Q: Which surface of the target does this binder cover? The target is a Ner winged helix-turn-helix DNA-binding domain-containing protein from Neisseriaceae, possibly just one domain of it.

Target sequence: MNSEKIYQELNKRGYNASIIAEAINVLPQSVAVVIRTGKGSKRIATAISAAMDKKLEDVFPFYREKANKKAHTQQRATSLKEKISRLEAA

Starting minibinder, 92 residues: SKEEIIRLLRRKKEKMKRLREELLREIGDEEDRRILNNIIDDALESIEYMIEFVLEEGDEETLEIFRDAVEGMDSSVRRKMARIRRRKRARQ

In silico complex, binder last:
């Protein structure tokens, strides 16, 4: 989701970067950077998404990609553990 | 320019680290020290993502937004910590 639409949805609901920063005790500049870049602290991105009544990964695709990469790494590690176990048992 | 903004962001990153050390010398309350560290850690992470964004893309509008954001960070940290410390003194 682009930054302009994020600001529009927040403003429609009576939120802004300062209000979010106050709620979770961070700098408003840090909130603005997450909105602009689509990346940053998961805590901040979660708060922005909650303020928009949306899922984190729907507002910030970066976190969907990160979750997918983690799942892939875990799947490959499990596969490798199986191969290692088979060799050690032989 | 891109190089100029990256130098500014790196300099601000170091300045935020120094600000943390300065304020930790003045703040004894353990909860306040934790709040400061969290604020600074979030700010440092933000600066790192700003640098990454400038290196990968970095249109002129975005560079100006980043310049404005880091310009005010020092005073924002000081104001937030001063407000938190005032509330605690009042609640003694």
């Amino acid at each position: 989701m682009n930054s302009e639409k994020i600001y529009q949805e927040l403003n429609k609901r009576g939120y802004n970067a300062s209000i979010i920063a106050e709620a979770i005790n961070v700098l408003p500049q840090s909130v603005a950077v997450v909105i602009r870049t689509g990346k940053g602290s998961k805590r901040i991105a979660t708060a922005i998404s909650a303020a928009m009544d949306k899922k984190l990964e729907d507002v910030f695709p970066f976190y969907r990609e990160k979750a997918n990469k983690k799942a892939h790494t875990q799947q490959r590690a499990t596969s490798l553990k199986e191969k290692i176990s088979r060799l050690e048992a032989a | 320019s891109k190089e100029e903004i990256i130098r500014l962001l790196r300099r601000k990153k170091e300045k935020m680290k120094r600000l943390r050390e300065e304020l930790l010398r003045e703040i004894g309350d353990e909860e306040d020290r934790r709040i400061l560290n969290n604020i600074i850690d979030d700010a440092l992470e933000s600066i790192e993502y700003m640098i990454e964004f400038v290196l990968e893309e970095g249109d002129e509008e975005t560079l100006e937004i980043f310049r404005d954001a880091v310009e005010g960070m020092d005073s924002s940290v000081r104001r937030k910590m001063a407000r938190i410390r005032r509330r605690k003194r009042a609640r003694q």

A: The binder's second and third helices cover helices and loops from target Glu22 to Ile44. That surface mixes nonpolar side chains, such as Leu27 and Val33, with the positively charged Arg36, Lys39 and Arg43. All structures and binding outcomes here are computed, not measured. Each step edits the best design so far, called the template.

Q: Before I order Arg87→Met, is it predicted to hurt binding?

A: No, it is predicted to be essentially neutral. Binder Arg87, on helix 3, forms a salt bridge with target Glu22, while methionine finds no lasting contact. That bridge appears dispensable, and the starting design remains the template.

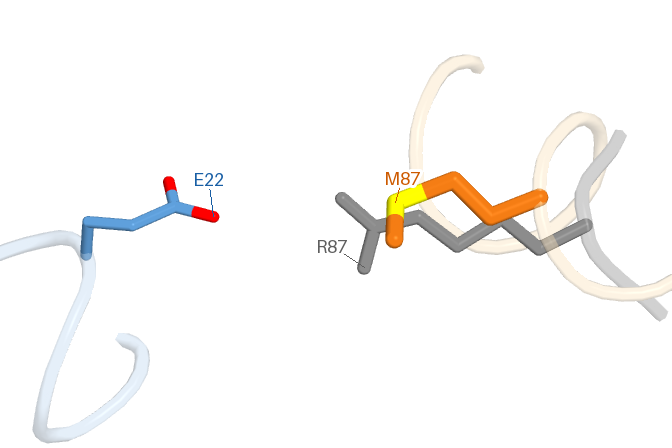
Arg87→Met near target Glu22, with the old side chain gray, the new one orange and the target blue. In every panel, a dashed line is a polar contact in that particular model; the discussion ignores those that don't recur across predictions.

Q: Is Ser46→Tyr together with Tyr49→Leu a downgrade?

A: Yes, a large predicted downgrade, and both are dropped. In the template's helix 2, Ser46 rests against target Val33, and Tyr49 against target Lys39 and Gly40. The edited binder cannot be placed reliably, so its contacts are unknown. Tyrosine may be too bulky for serine's place, but this step does not separate the edits.

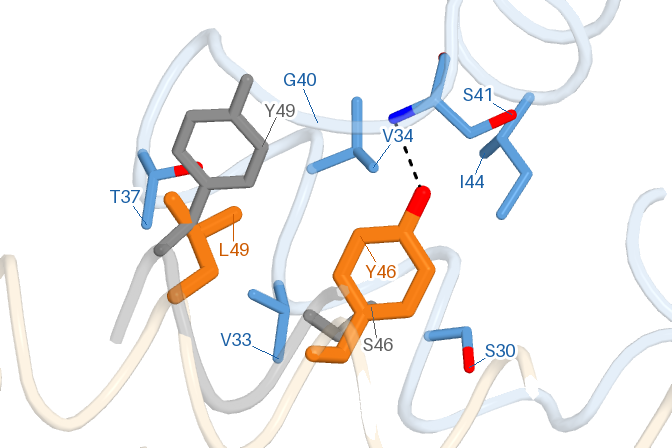
Ser46→Tyr and Tyr49→Leu, with target residues including Ser30, Val33, Thr37 and Gly40.

Q: Would one expect Met50→Phe to bind less well than the template?

A: Yes, weaker binding is predicted, so methionine stays. Both side chains lie against target Val33, but binder Thr62 loses its hydrogen bond to target Arg36. The rigid ring may shift the fit where flexible methionine adapts.

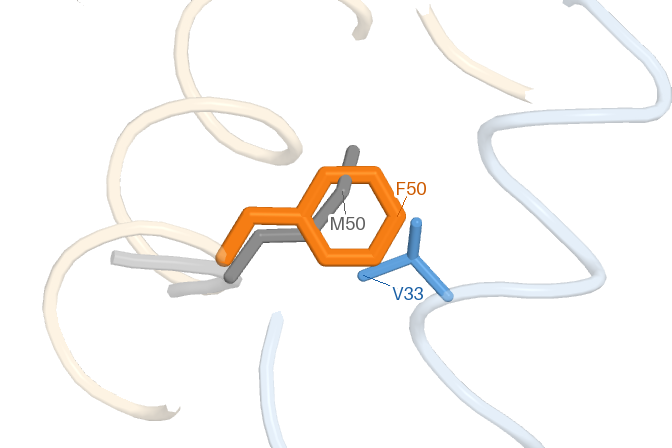
Met50→Phe beside target Val33.

Q: Is Phe53→Leu expected to hurt binding?

A: Yes, predicted binding suffers, and phenylalanine is kept. Leucine still meets target Thr37 from helix 2, but binder Ala69 loses touch with target Gln29. The larger aromatic side chain may help seat both helices.

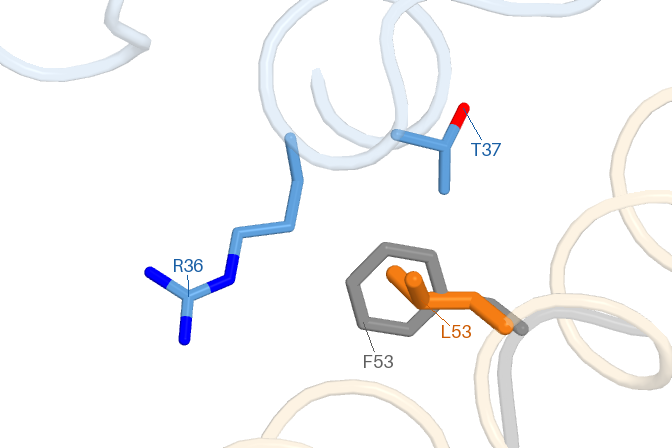
Phe53→Leu with target Arg36 and Thr37.

Q: Should Tyr49→Val count as a downgrade?

A: No, it is a predicted upgrade and enters the template. Tyrosine lies against target Lys39 and Gly40, whereas valine meets Thr37 and Lys39. A compact, branched side chain plausibly fits better where the target's helix gives way to a loop.

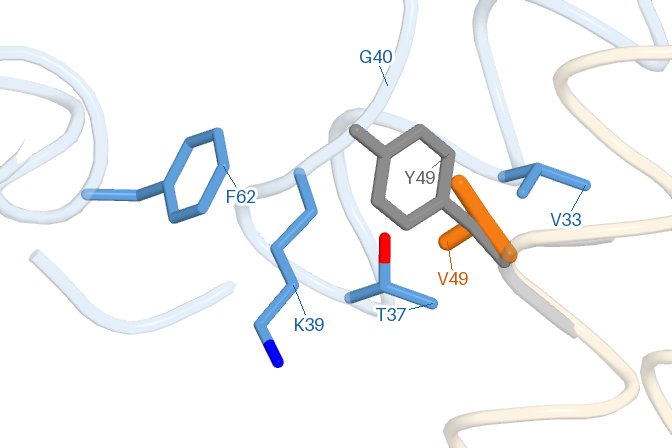
Tyr49→Val with target residues including Val33, Thr37, Lys39 and Gly40.

Q: Is weaker binding predicted for Asp42→Glu?

A: No, better binding is predicted, and the edit is carried forward. Both acids touch target Val26 and Ile44 and hydrogen-bond to Ser41, though glutamate here lacks aspartate's salt bridge to Arg43. Binder Ser46 gains contact with target Ser30, binder Val49 trades target Lys39 for Val33, and binder Glu45 leaves target Gly40. The longer side chain may let helix 2 settle more favorably.

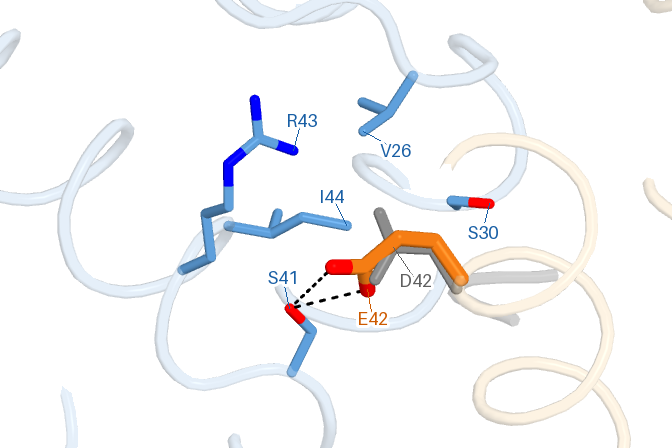
Asp42→Glu with target Val26, Ser30, Ser41, Arg43 and Ile44.

Q: If I order Ala43→Tyr, is binding expected to suffer?

A: Yes, predicted binding falls sharply, so alanine stays. Either residue only grazes target Leu27 and Ser30. Elsewhere, binder Ser46, Ile65 and Ala69 lose target Ser30, Arg36 and Gln29 respectively, while binder Glu45 gains target Gly40 and binder Ser76 gains target Leu27. The ring may displace the helices without adding a useful contact of its own.

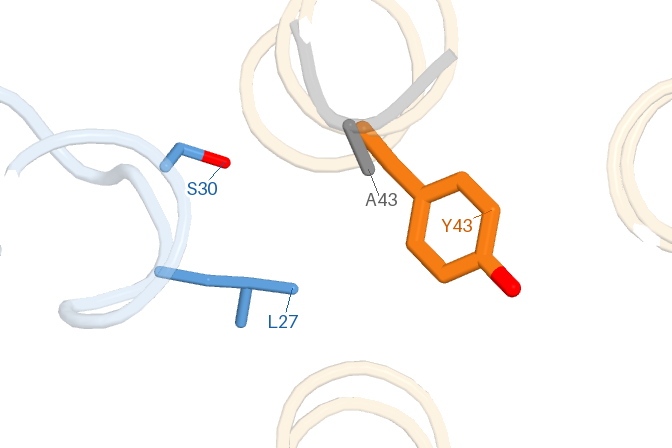
Ala43→Tyr near target Leu27 and Ser30.

Q: Is Lys80→Leu a downgrade from the template?

A: No, it is modelled as a lateral move and is not adopted. From helix 3, lysine pairs with target Glu22 and touches Asn25, while leucine leans on Val26 instead. The nonpolar contact may offset the lost charge pair, or the position may matter little.

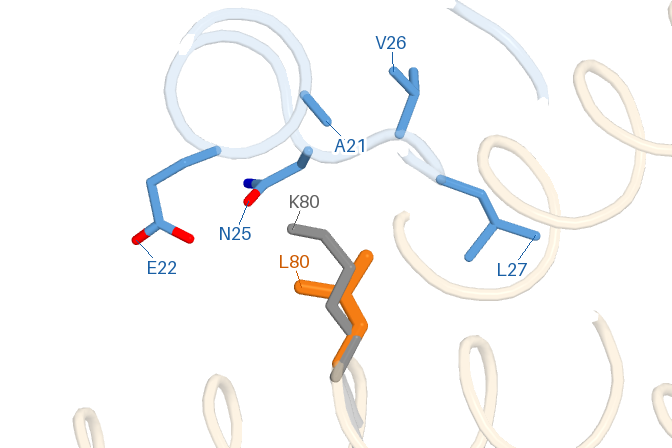
Lys80→Leu with target residues including Glu22, Asn25 and Val26.

Q: Should I expect Asn38→Gln to weaken binding?

A: No, comparable binding is expected, and the template stands. Binder Asn38 only brushes target Arg43. Glutamine lies against it and hydrogen-bonds to it and to the backbone of target Ile24 and Asn25, while binder Val49 regains target Lys39. Exposed hydrogen bonds may gain little because they replace bonds to water.

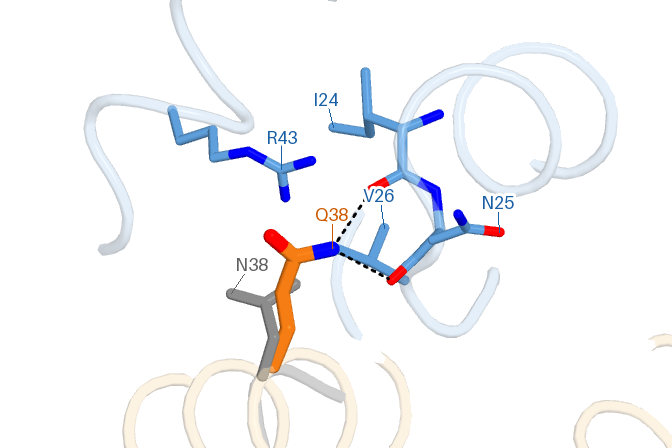
Asn38→Gln with target Ile24, Asn25, Val26 and Arg43.

Q: Does Arg11→Glu cost any predicted binding?

A: No, the prediction is essentially neutral, and arginine stays. This position is on binder helix 1, and neither residue keeps contact with the target, which probably explains why reversing the charge does so little.

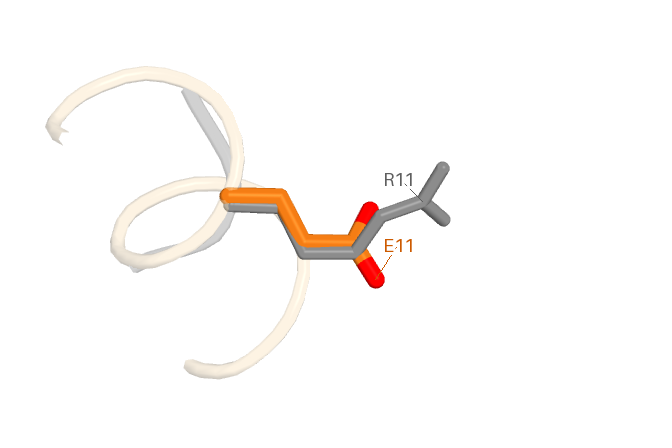
Arg11→Glu, with no target residue near enough to draw.

Q: Would you call Val77→Ile a downgrade?

A: No, it is a predicted sideways move, so valine remains. Both side chains sit against target Leu27 from helix 3. The extra carbon seems to add nothing to an existing hydrophobic contact.

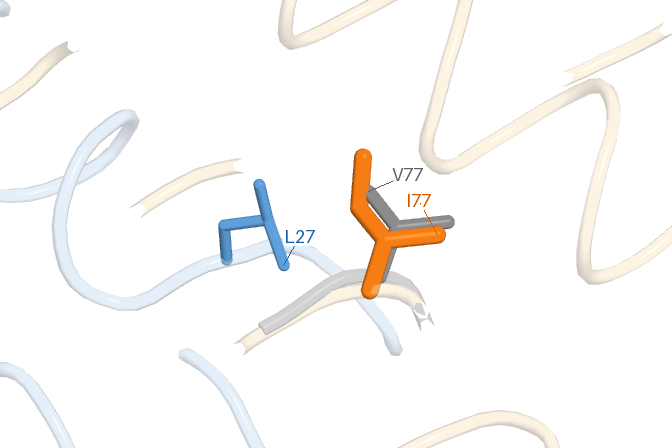
Val77→Ile beside target Leu27.

Q: Is Arg83→Lys predicted to bind less well?

A: No, similar binding is expected, and the template is unchanged. Lysine preserves this helix 3 position's salt bridge with target Glu22, so either positive side chain appears to serve.

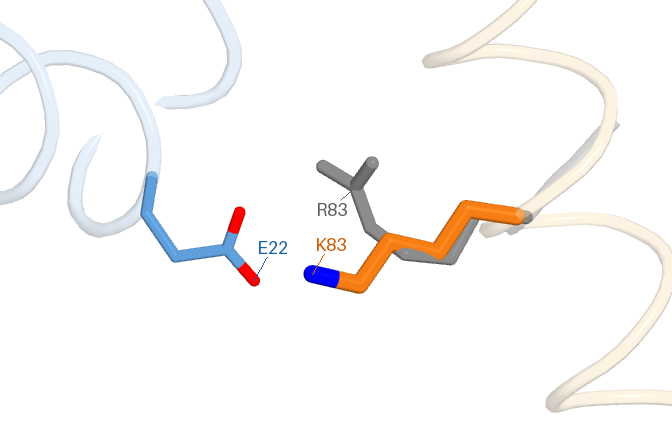
Arg83→Lys beside target Glu22.

Q: Before Ile39→Ala and Val49→Ile go on the order sheet together, do they hurt?

A: No, the pair is predicted to be about neutral, and neither is kept. Binder Ile39 rests on target Leu27, whereas alanine only skims that loop. At binder position 49, isoleucine keeps target Thr37 and exchanges Val33 for Gly40. Binder Glu45 loses its hydrogen bond to the backbone of target Ser41, and binder Lys80 its bridge to target Glu22. The edits could each be harmless or could cancel out.

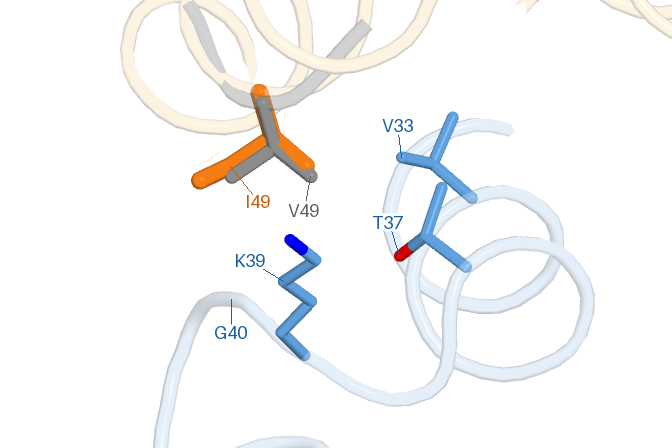
Val49→Ile with target Val33, Thr37, Lys39 and Gly40.

Q: Does Lys80→Gly amount to a downgrade?

A: No, computed binding is about level, and lysine stays. Glycine gives up the contacts with target Glu22 and Asn25, and binder Arg83 also loses Glu22, while binder Asn38 gains a hydrogen bond to the backbone of target Asn25. Together with the leucine result, this suggests position 80 contributes little.

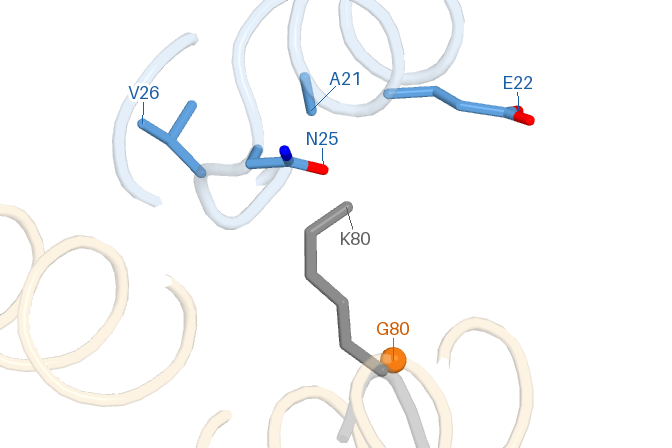
Lys80→Gly with target Ala21, Glu22, Asn25 and Val26.

Q: Is weaker binding expected with Ala69→Gln?

A: No, comparable binding is predicted, so the edit is set aside. Both residues meet target Gln29 from helix 3, and binder Ile65 loses contact with target Arg36. The longer polar side chain finds no new partner.

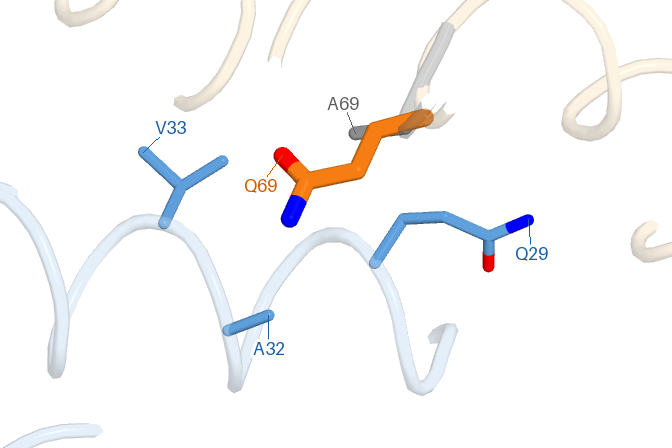
Ala69→Gln with target Gln29, Ala32 and Val33.

Q: Is Asn38→Thr expected to harm binding?

A: No, it is predicted to make little difference, and asparagine remains. Asparagine lightly touches target Arg43, and threonine is similarly loose against Ile24, Asn25 and Arg43. This part of helix 2 seems tolerant of different polar residues.

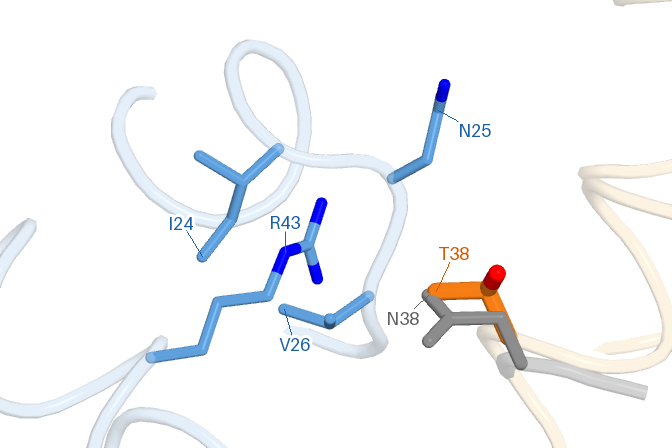
Asn38→Thr with target Ile24, Asn25, Val26 and Arg43.

Q: Should Glu56→Tyr be considered a downgrade?

A: No, it is a lateral move in the predictions, and glutamate stays. The salt bridge from helix 2 to target Lys39 disappears and tyrosine finds no stable partner, while binder Thr62 comes to rest against target Arg36. This charge pair also looks dispensable.

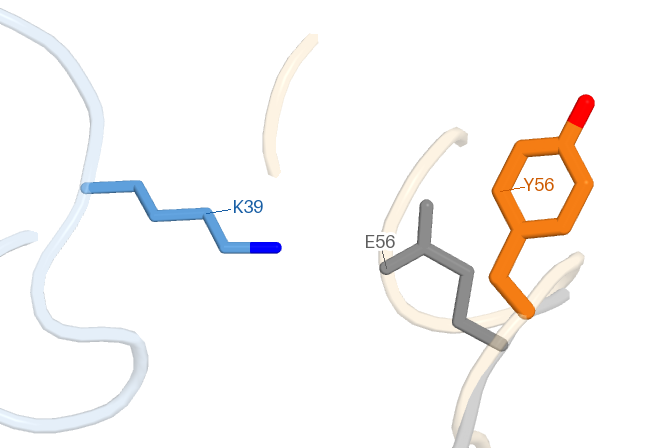
Glu56→Tyr near target Lys39.

Q: Would you expect Ile35→Tyr with Ala69→Leu to bind less well than the template?

A: No, better binding is expected, and both enter the template. Binder Ile35 has no lasting target contact, but tyrosine reaches from helix 2 to target Asn25. Binder Leu69 keeps target Gln29 and adds Ala32. Binder Val49 regains target Lys39, binder Glu57 forms a salt bridge with that lysine, and binder Phe66 meets target Arg36, while binder Lys80 leaves target Asn25. Both larger side chains may cover more surface, but neither can be credited alone.

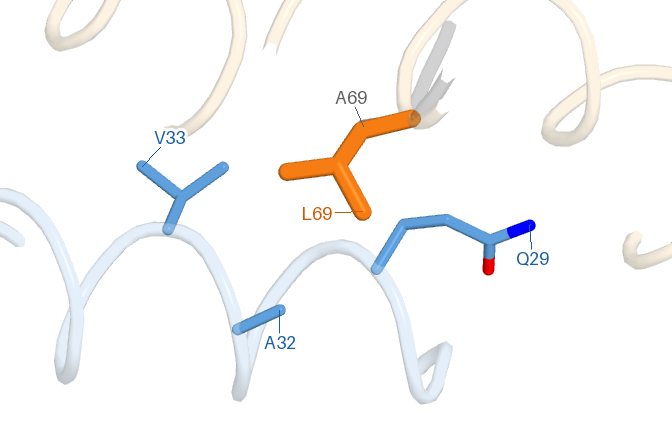
Ala69→Leu with target Gln29, Ala32 and Val33.

Q: Which design is best overall?

A: The one carrying Ile35→Tyr, Asp42→Glu, Tyr49→Val and Ala69→Leu. It is predicted to bind far better than the start, with a confidently modelled interface.

Final sequence: SKEEIIRLLRRKKEKMKRLREELLREIGDEEDRRYLNNIIDEALESIEVMIEFVLEEGDEETLEIFRDLVEGMDSSVRRKMARIRRRKRARQ

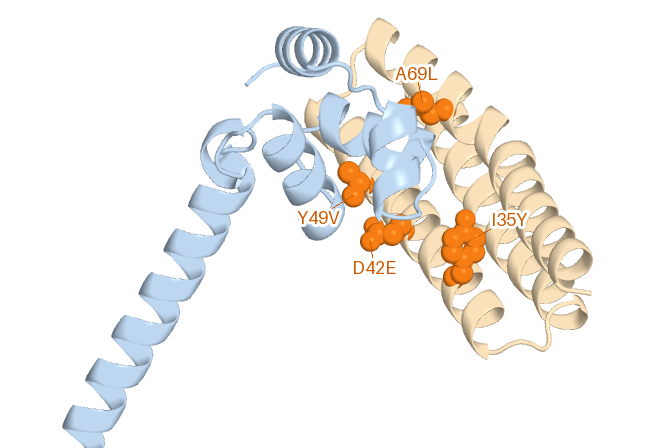
The final complex, with the target pale blue, the binder pale orange and side chains that differ from the start as orange spheres.

Q: What does this target want from a binder?

A: The predictions favor a close fit of helix 2 around target Val33 and Thr37, with compact valine at binder position 49, flexible methionine at 50 and aromatic phenylalanine at 53. They prefer glutamate to aspartate at 42, where it hydrogen-bonds to target Ser41 and, in the final design, also pairs with Arg43. They favor binder Tyr35 and Leu69 as a pair, the former against target Asn25 and the latter against Gln29 and Ala32.

In the final model, binder Ile39, Met73 and Val77 give target Leu27 nonpolar neighbors, and binder Thr62, Ile65 and Phe66 engage target Arg36, though most of these go untested. Salt bridges from binder positions 56, 80, 83 and 87 appear to matter little individually, as do extra hydrogen bonds from 38.

The predictions argue against an aromatic ring at binder position 43 or 50, and against shrinking Phe53 to leucine. Keeping position 46 small also looks prudent, although that evidence comes from a paired edit.